Designing a nanobody against an AlpA family phage regulatory protein

The target is an AlpA family phage regulatory protein from Gammaproteobacteria, possibly a single domain of it.

Target sequence: MLHCSGQCERLVREADRRAITGVTRTLWWKMEREGLAPKRVRLSIHCVAWRLSDLLWWIEQRKAA

The binder is a nanobody of 121 residues, numbered sequentially along its chain.

Starting design: QVQLVESGGGSVQAGGSLRLSCAASGVTSDDKIMGWFRQAPGKQREFVAAIDIKEGETYYADSVKGRFTITRDNAKNTMYLQMDSLKPEDTAVYYCNADIFRDDYYIYEYWGQGTQVTVSS

A model of the two together, with the target as the first chain:
Amino acid sequence: MLHCSGQCERLVREADRRAITGVTRTLWWKMEREGLAPKRVRLSIHCVAWRLSDLLWWIEQRKAA
Amino acid sequence: QVQLVESGGGSVQAGGSLRLSCAASGVTSDDKIMGWFRQAPGKQREFVAAIDIKEGETYYADSVKGRFTITRDNAKNTMYLQMDSLKPEDTAVYYCNADIFRDDYYIYEYWGQGTQVTVSS
């Protein structure tokens, strides 16, 4: 039996990625190409997503300067 | 079936110009971001330039600003990279890349095969 304490891990697609991170599609695209965003994962040879844990960890790293 | 077909690579002396083309087939929507990356031997792939095909917004790496110009011809489903004032450090394999947005949920990423650009001094 799988036990979940709070948020379970899942793969996150673009609409949910935008809602979670608060970053527009164009800015996210730029940050990905510059190595400043979490690495994409592949749902298929071409289809991409992100791991929820990577997005949440990325958000945590955005602490105040 | 989406394919990206690059052309226009070759050899040129420093200070010269080349124009790269990337024709997209198997996609009819303008809802995509297309761009160019390059990789020199022994180095990591680096971003060069990109264009939002629908909106026309462009972005350039600092190393190519003022020398390279990215454009689109939506009627031909083709993106171009005009490379002027070429330097030996621009020598690399240039790859076409596309993010295709099929709806709010899916992004599909495609890469071309690459085209060699060689700039000799």

The site combines helices and loops. On the target, the helices supply Glu14, Ala15, Arg25, Thr26, Trp29 and Arg33, among others, while the loops supply Arg13, Arg40, Arg42 and the stretch from His46 to Val48. The nanobody meets this surface with its framework and its three binding loops, CDR1, CDR2 and CDR3.

All structures and outcomes here are computed predictions, untested by experiment. Every replacement is in the binder, and each mutant is built on the running best, initially the starting design.

Mutant 1. With serine in place of Glu57, alanine in place of Asp99 and asparagine in place of Tyr106, predicted binding worsens. No reliable pose emerges, so only the old contacts can guide us. Glu57 in CDR2 only grazes target Thr26. In CDR3, Tyr106 lies against target Arg13 and Cys47, while Asp99 rests on target Trp29 and forms salt bridges with Arg33 and Arg40. Alanine cannot supply those bridges, a plausible cause of the decline.

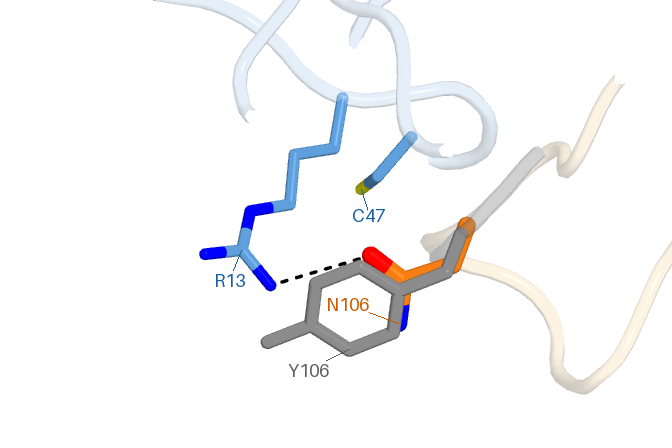
Asparagine in place of Tyr106 beside target Arg13 and Cys47, with the old side chain gray, the new one orange and target residues blue. The close-ups each come from a single predicted structure, whose polar contacts are dashed; some don't hold up in repeat predictions, and the text doesn't count them.

Mutant 2. Following glycine in place of Asp103 and valine in place of Ile107, both in CDR3, predicted affinity increases over the running best. Position 103 has no steady target contact either way. The smaller valine keeps isoleucine's packing on target Glu14 and Val48 and its backbone hydrogen bond with Val48. Elsewhere, binder Asp52 gains a salt bridge to target Arg25, and binder Tyr59 and Asn97 gain packing. The benefit may therefore be indirect. Both replacements are carried forward.

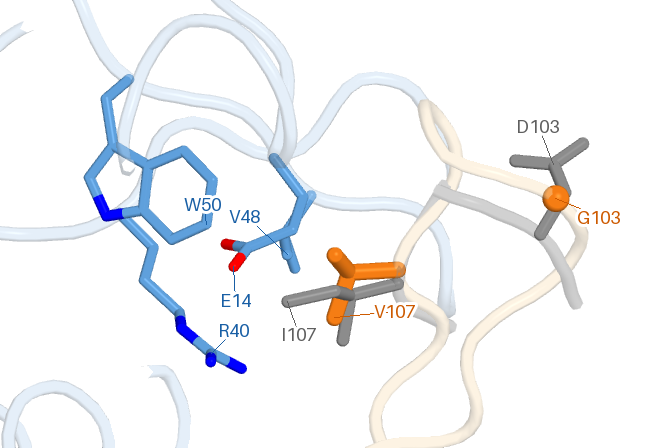
Valine in place of Ile107 and glycine in place of Asp103, with target Glu14, Arg40, Val48 and Trp50.

Mutant 3. The mutant with valine in place of Phe101 and arginine in place of Tyr108 is predicted to perform worse than the running best. These CDR3 rings cover target Glu14 and Arg25, and target His46 and Cys47, respectively. Valine only brushes Arg25, and arginine scarcely reaches target Arg42 and Ile45. Binder residues 104 and 105 also lose their backbone hydrogen bonds to the target. New contacts from CDR2 apparently cannot compensate.

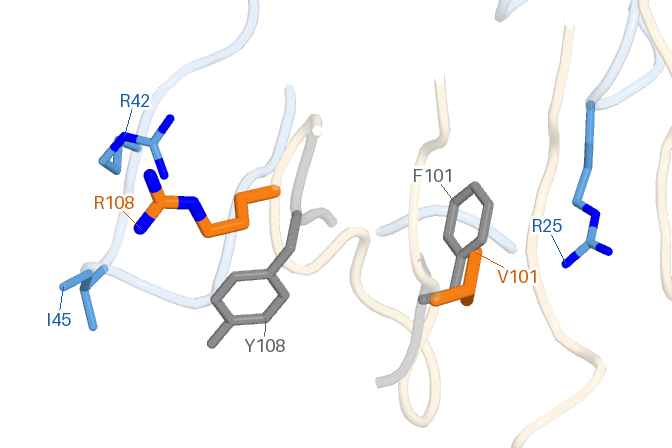
Arginine in place of Tyr108 and valine in place of Phe101 near target Arg25, Arg42 and Ile45, with the old binder laid onto the new pose.

Mutant 4. For arginine in place of Asp99, phenylalanine in place of Asp104 and serine in place of Tyr108, predicted affinity is far lower. The complex has no dependable pose. Arginine would put a positive charge beside target Arg33 and Arg40, and serine lacks the ring that covers target His46 and Cys47. Asp104 bonds to target Ala15 through its backbone, so the effect of its replacement is harder to judge.

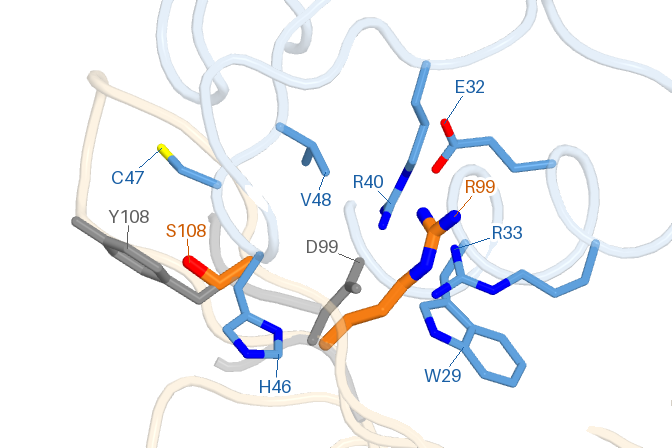
Arginine in place of Asp99 and serine in place of Tyr108, laid onto the earlier pose near target Trp29, Arg33, Arg40 and His46.

Mutant 5. With proline in place of both Asp52 and Tyr106, predicted binding worsens sharply. In CDR2, Pro52 gives up a salt bridge to target Arg25 and a hydrogen bond to Thr26. Pro106 leaves target Arg13 for Arg40, Val48 and Trp50, taking up a backbone bond with Val48. Binder Asp104 shifts its backbone bond from target Ala15 to Glu14, displacing that of binder Tyr105. CDR3 seems to have slipped out of register, perhaps because proline restricts the backbone.

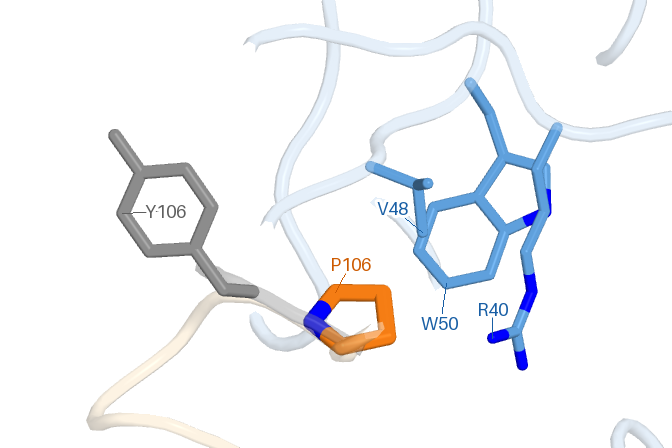
Proline in place of Tyr106 near target Arg40, Val48 and Trp50, with the old binder laid onto the new pose.

Mutant 6. Following leucine in place of Ile33 and serine in place of Asp99, predicted affinity decreases greatly. The binder cannot be placed with confidence. Ile33 in CDR1 fits against target Arg25, Thr26 and Trp29, and leucine keeps its hydrophobic character but branches differently. Serine removes the charge facing target Arg33 and Arg40, which seems the more disruptive change.

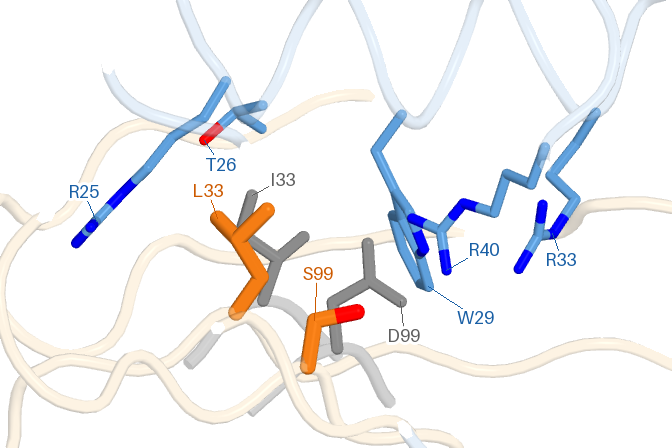
Leucine in place of Ile33 and serine in place of Asp99, with target Arg25, Thr26, Trp29, Arg33 and Arg40.

Mutant 7. The mutant with tryptophan in place of Asp99 and arginine in place of Tyr110 is predicted to perform far worse than the running best. Its pose is uncertain. Tryptophan brings a bulky, neutral ring to the spot where aspartate pairs with two target arginines, probably a poor match. Arginine also removes the CDR3 ring resting on target His46.

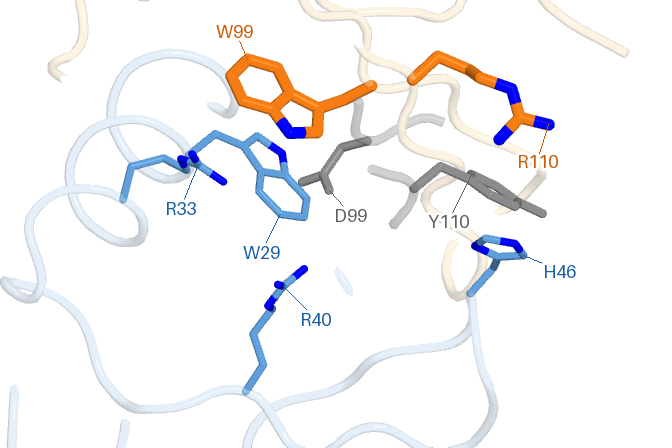
Tryptophan in place of Asp99 and arginine in place of Tyr110, with target Trp29, Arg33, Arg40 and His46.

Mutant 8. For glutamate in place of Asn97, glutamine in place of Phe101 and valine in place of Tyr108, predicted affinity is much lower. No convincing pose is found. Asn97, early in CDR3, hydrogen bonds to target Trp29 and Arg33. Glutamate might seem suited to an arginine, but its extra length could spoil that geometry. Two packing rings disappear as well, so the blame cannot be assigned.

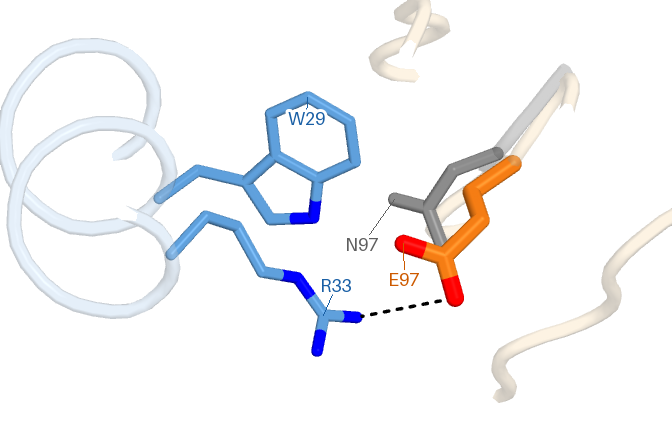
Glutamate in place of Asn97, with target Trp29 and Arg33.

Mutant 9. With arginine in place of Lys32, asparagine in place of Tyr105 and arginine in place of Tyr110, predicted binding holds about level. Position 32 in CDR1 loses only a glancing contact with target Arg25. Asn105 still packs on target Arg13 but loses Ala15 and the backbone bond to Glu14, while Arg110 only skims target His46. Binder Tyr59 and Tyr106 lose contacts too, possibly offset by new hydrogen bonds from binder Glu57 to target Thr24 and Thr26. The mutant is not kept, but its tolerance of Arg110 points toward Trp99 as the problem in mutant 7.

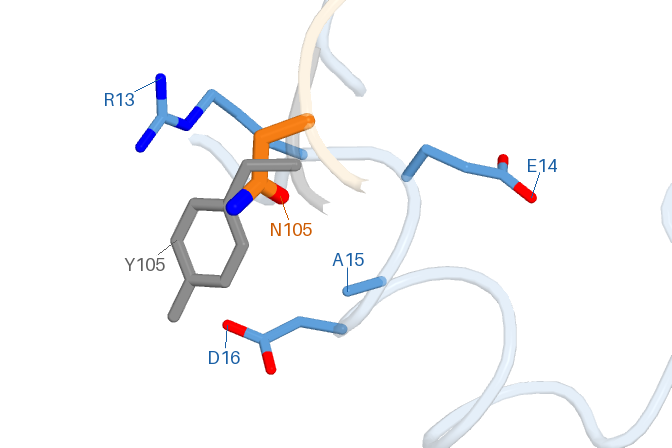
Asparagine in place of Tyr105, with target Arg13, Glu14, Ala15 and Asp16.

Mutant 10. Following glycine in place of Lys54, serine in place of Glu57 and aspartate in place of Tyr106, predicted affinity increases. Neither CDR2 position makes a steady target contact afterward, and they had little to lose. Asp106 trades tyrosine's packing and hydrogen bond with target Arg13 for a salt bridge. That charge pairing is the most visible explanation, although binder Asp52 loses its own bridge and binder Phe47 loses some packing. All three replacements join the running best.

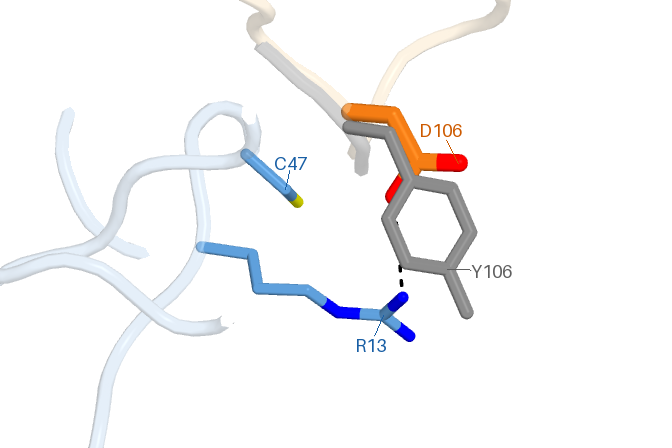
Aspartate in place of Tyr106, with target Arg13 and Cys47.

Mutant 11. The mutant with phenylalanine in place of Tyr59, lysine in place of Asp99 and tyrosine in place of Phe101 is predicted to perform much worse than the running best. There is no trustworthy pose. The aromatic replacements only move hydroxyl groups, removing one from the ring near target Thr26 and Lys30 and adding one near target Glu14 and Arg25. Lysine reverses the charge beside target Arg33 and Arg40, making repulsion a likely contributor.

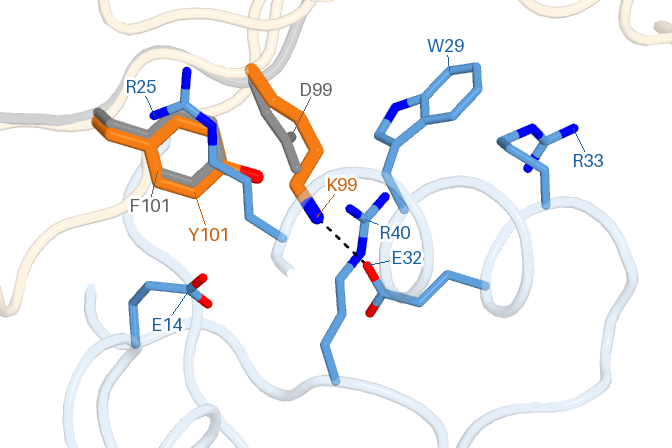
Lysine in place of Asp99 and tyrosine in place of Phe101, with target Glu14, Arg25, Trp29, Arg33 and Arg40.

Mutant 12. For serine in place of Gly35, arginine in place of Tyr105 and asparagine in place of Asp106, predicted affinity is lower. Ser35 in CDR1, like glycine, hardly meets target Trp29. Arg105 keeps the backbone bond to target Glu14 but stops packing on Arg13 and Ala15, and Asn106 reduces the Arg13 salt bridge to a hydrogen bond. Both changes make the loop less negative beside an arginine, which may matter. Binder Phe37 and Asp99 also lose their packing on target Trp29.

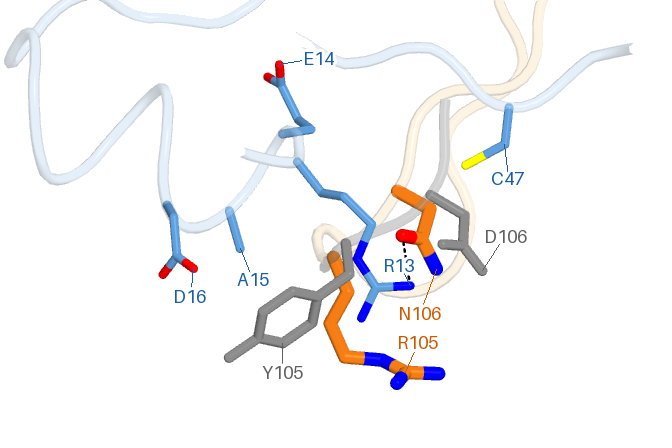
Arginine in place of Tyr105 and asparagine in place of Asp106, with target Arg13, Glu14 and Ala15.

Mutant 13. With glutamate in place of Asp99 and histidine in place of Tyr110, predicted binding worsens greatly. His110 preserves the packing on target His46. Glu99 still rests on target Trp29, sits near the like-charged Glu32 and bridges to Arg40. However, its bridge to target Arg33 is gone, as is the hydrogen bond from binder Asn97 to that arginine. Negative charge alone seems insufficient, since one extra methylene group apparently upsets the network.

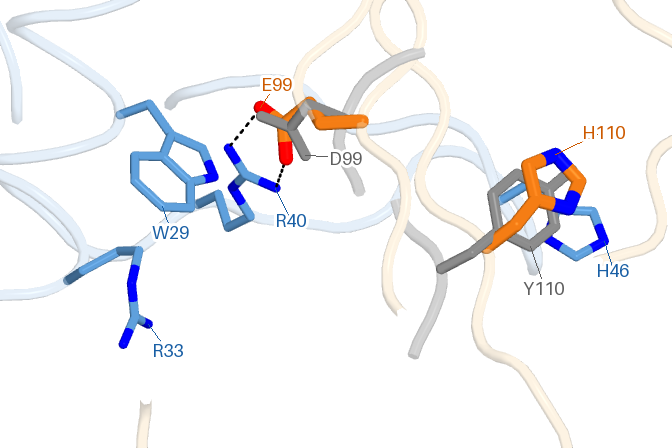
Glutamate in place of Asp99 and histidine in place of Tyr110, with target Trp29, Arg33, Arg40 and His46.

Mutant 14. Following histidine in place of Lys32, lysine in place of Gly35 and glutamine in place of Asp99, predicted affinity decreases steeply. The pose is unresolved. Lys32 has little contact to lose, but a long lysine at 35 could crowd target Trp29. Glutamine has neither the length nor the charge that seem to suit target Arg33 and Arg40.

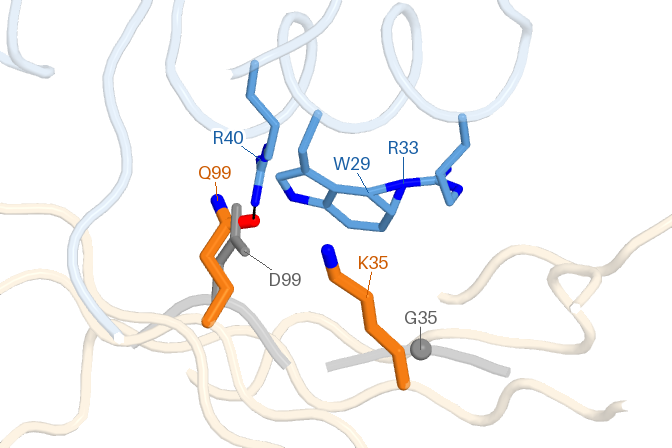
Glutamine in place of Asp99 and lysine in place of Gly35, with target Trp29, Arg33 and Arg40.

Mutant 15. The mutant with tyrosine in place of Lys32 and isoleucine in place of Thr58 is predicted to perform better than the running best. Position 32 still only grazes target Arg25, and position 58 in CDR2 makes no steady contact, so their own contacts do not explain the gain. Nearby, binder Asp52 recovers its bridge to target Arg25 and packs on Thr26, while binder Phe47 regains target Lys30. The loops may simply sit more favorably. Both replacements are kept.

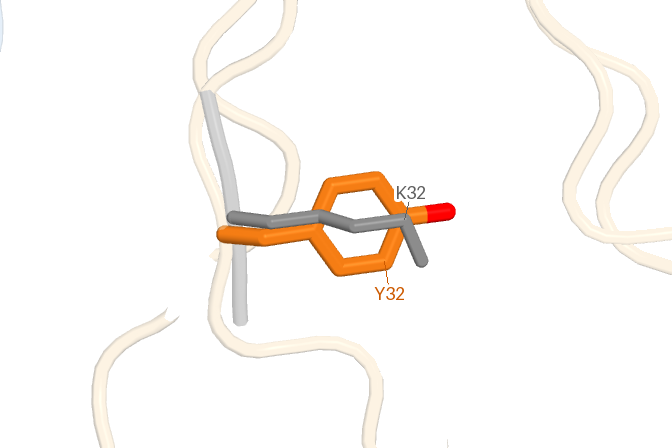
Tyrosine in place of Lys32, with no target residue close enough to be drawn.

Mutant 16. For glycine in place of Asn97 and tyrosine in place of Phe101, predicted affinity is far lower. No clear pose results. Glycine has no side chain to hydrogen bond with target Trp29 and Arg33, and it may loosen the base of CDR3. The added hydroxyl near target Glu14 and Arg25 could also hurt, but Tyr101 is never tested alone.

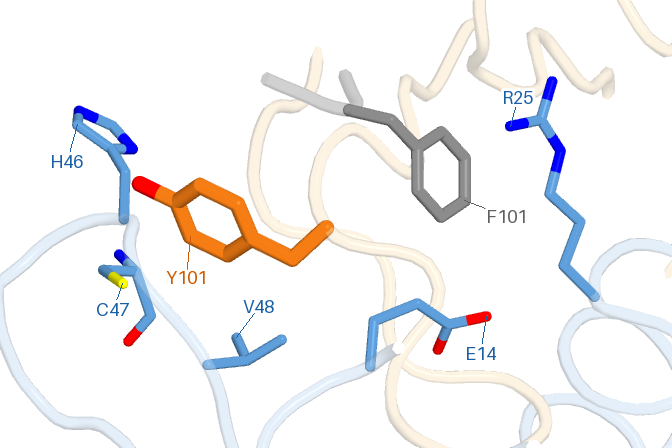
Tyrosine in place of Phe101, laid onto the earlier pose near target Glu14, Arg25 and His46.

Mutant 17. With proline in place of Ser57, glutamate in place of Arg102 and tyrosine in place of Asp106, predicted binding worsens. Pro57 keeps the packing that serine by now makes on target Thr26, and position 102 in CDR3 has no steady contact either way. Tyr106 packs on target Arg13 but gives up the salt bridge. Together with mutants 10 and 12, this suggests a preference for aspartate here.

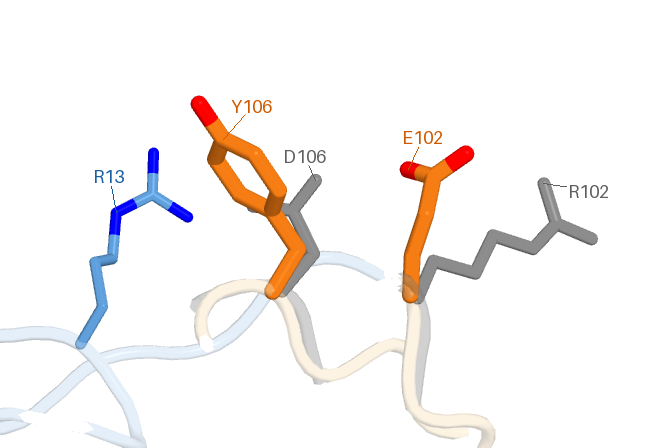
Tyrosine in place of Asp106 and glutamate in place of Arg102, with target Arg13.

The best design overall is mutant 15, which has a confidently modelled interface and is predicted to bind far better than the start. It carries the replacements Tyr32, Gly54, Ser57, Ile58, Gly103, Asp106 and Val107.

Final design: QVQLVESGGGSVQAGGSLRLSCAASGVTSDDYIMGWFRQAPGKQREFVAAIDIGEGSIYYADSVKGRFTITRDNAKNTMYLQMDSLKPEDTAVYYCNADIFRGDYDVYEYWGQGTQVTVSS

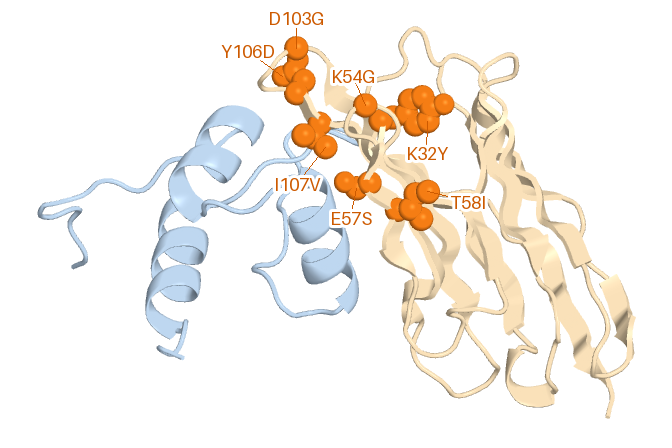
The whole final complex, with the target pale blue, the binder pale orange and side chains that differ from the start as orange spheres.

The predictions favor a binder that answers this target's arginines with well-placed acids. Binder Asp99 appears central, pairing with target Arg33 and Arg40 while binder Asn97 hydrogen bonds to Trp29 and Arg33. Every mutant replacing either residue fares worse, though always with other changes present. Binder Asp106 pairs with target Arg13, and binder Asp31, Asp52 and Glu55 gather around target Arg25. Binder Glu109, never varied, bridges to target Arg33, Arg40 and Arg42.

The predictions also favor hydrophobic cover for target Trp29 from binder Ile33, Phe37, Phe47 and Ala50, along with the rings of binder Phe101 and Tyr108. A branched hydrophobic residue at binder position 107 suits target Val48, and backbone bonds from 104, 105, 107 and 109 hold CDR3 along the target. Positions 32, 57 and 110 appear more forgiving. The changes to avoid are altering the charge or length at 99, stripping the rings from 101 and 108 together, and adding prolines that may shift CDR3 out of register.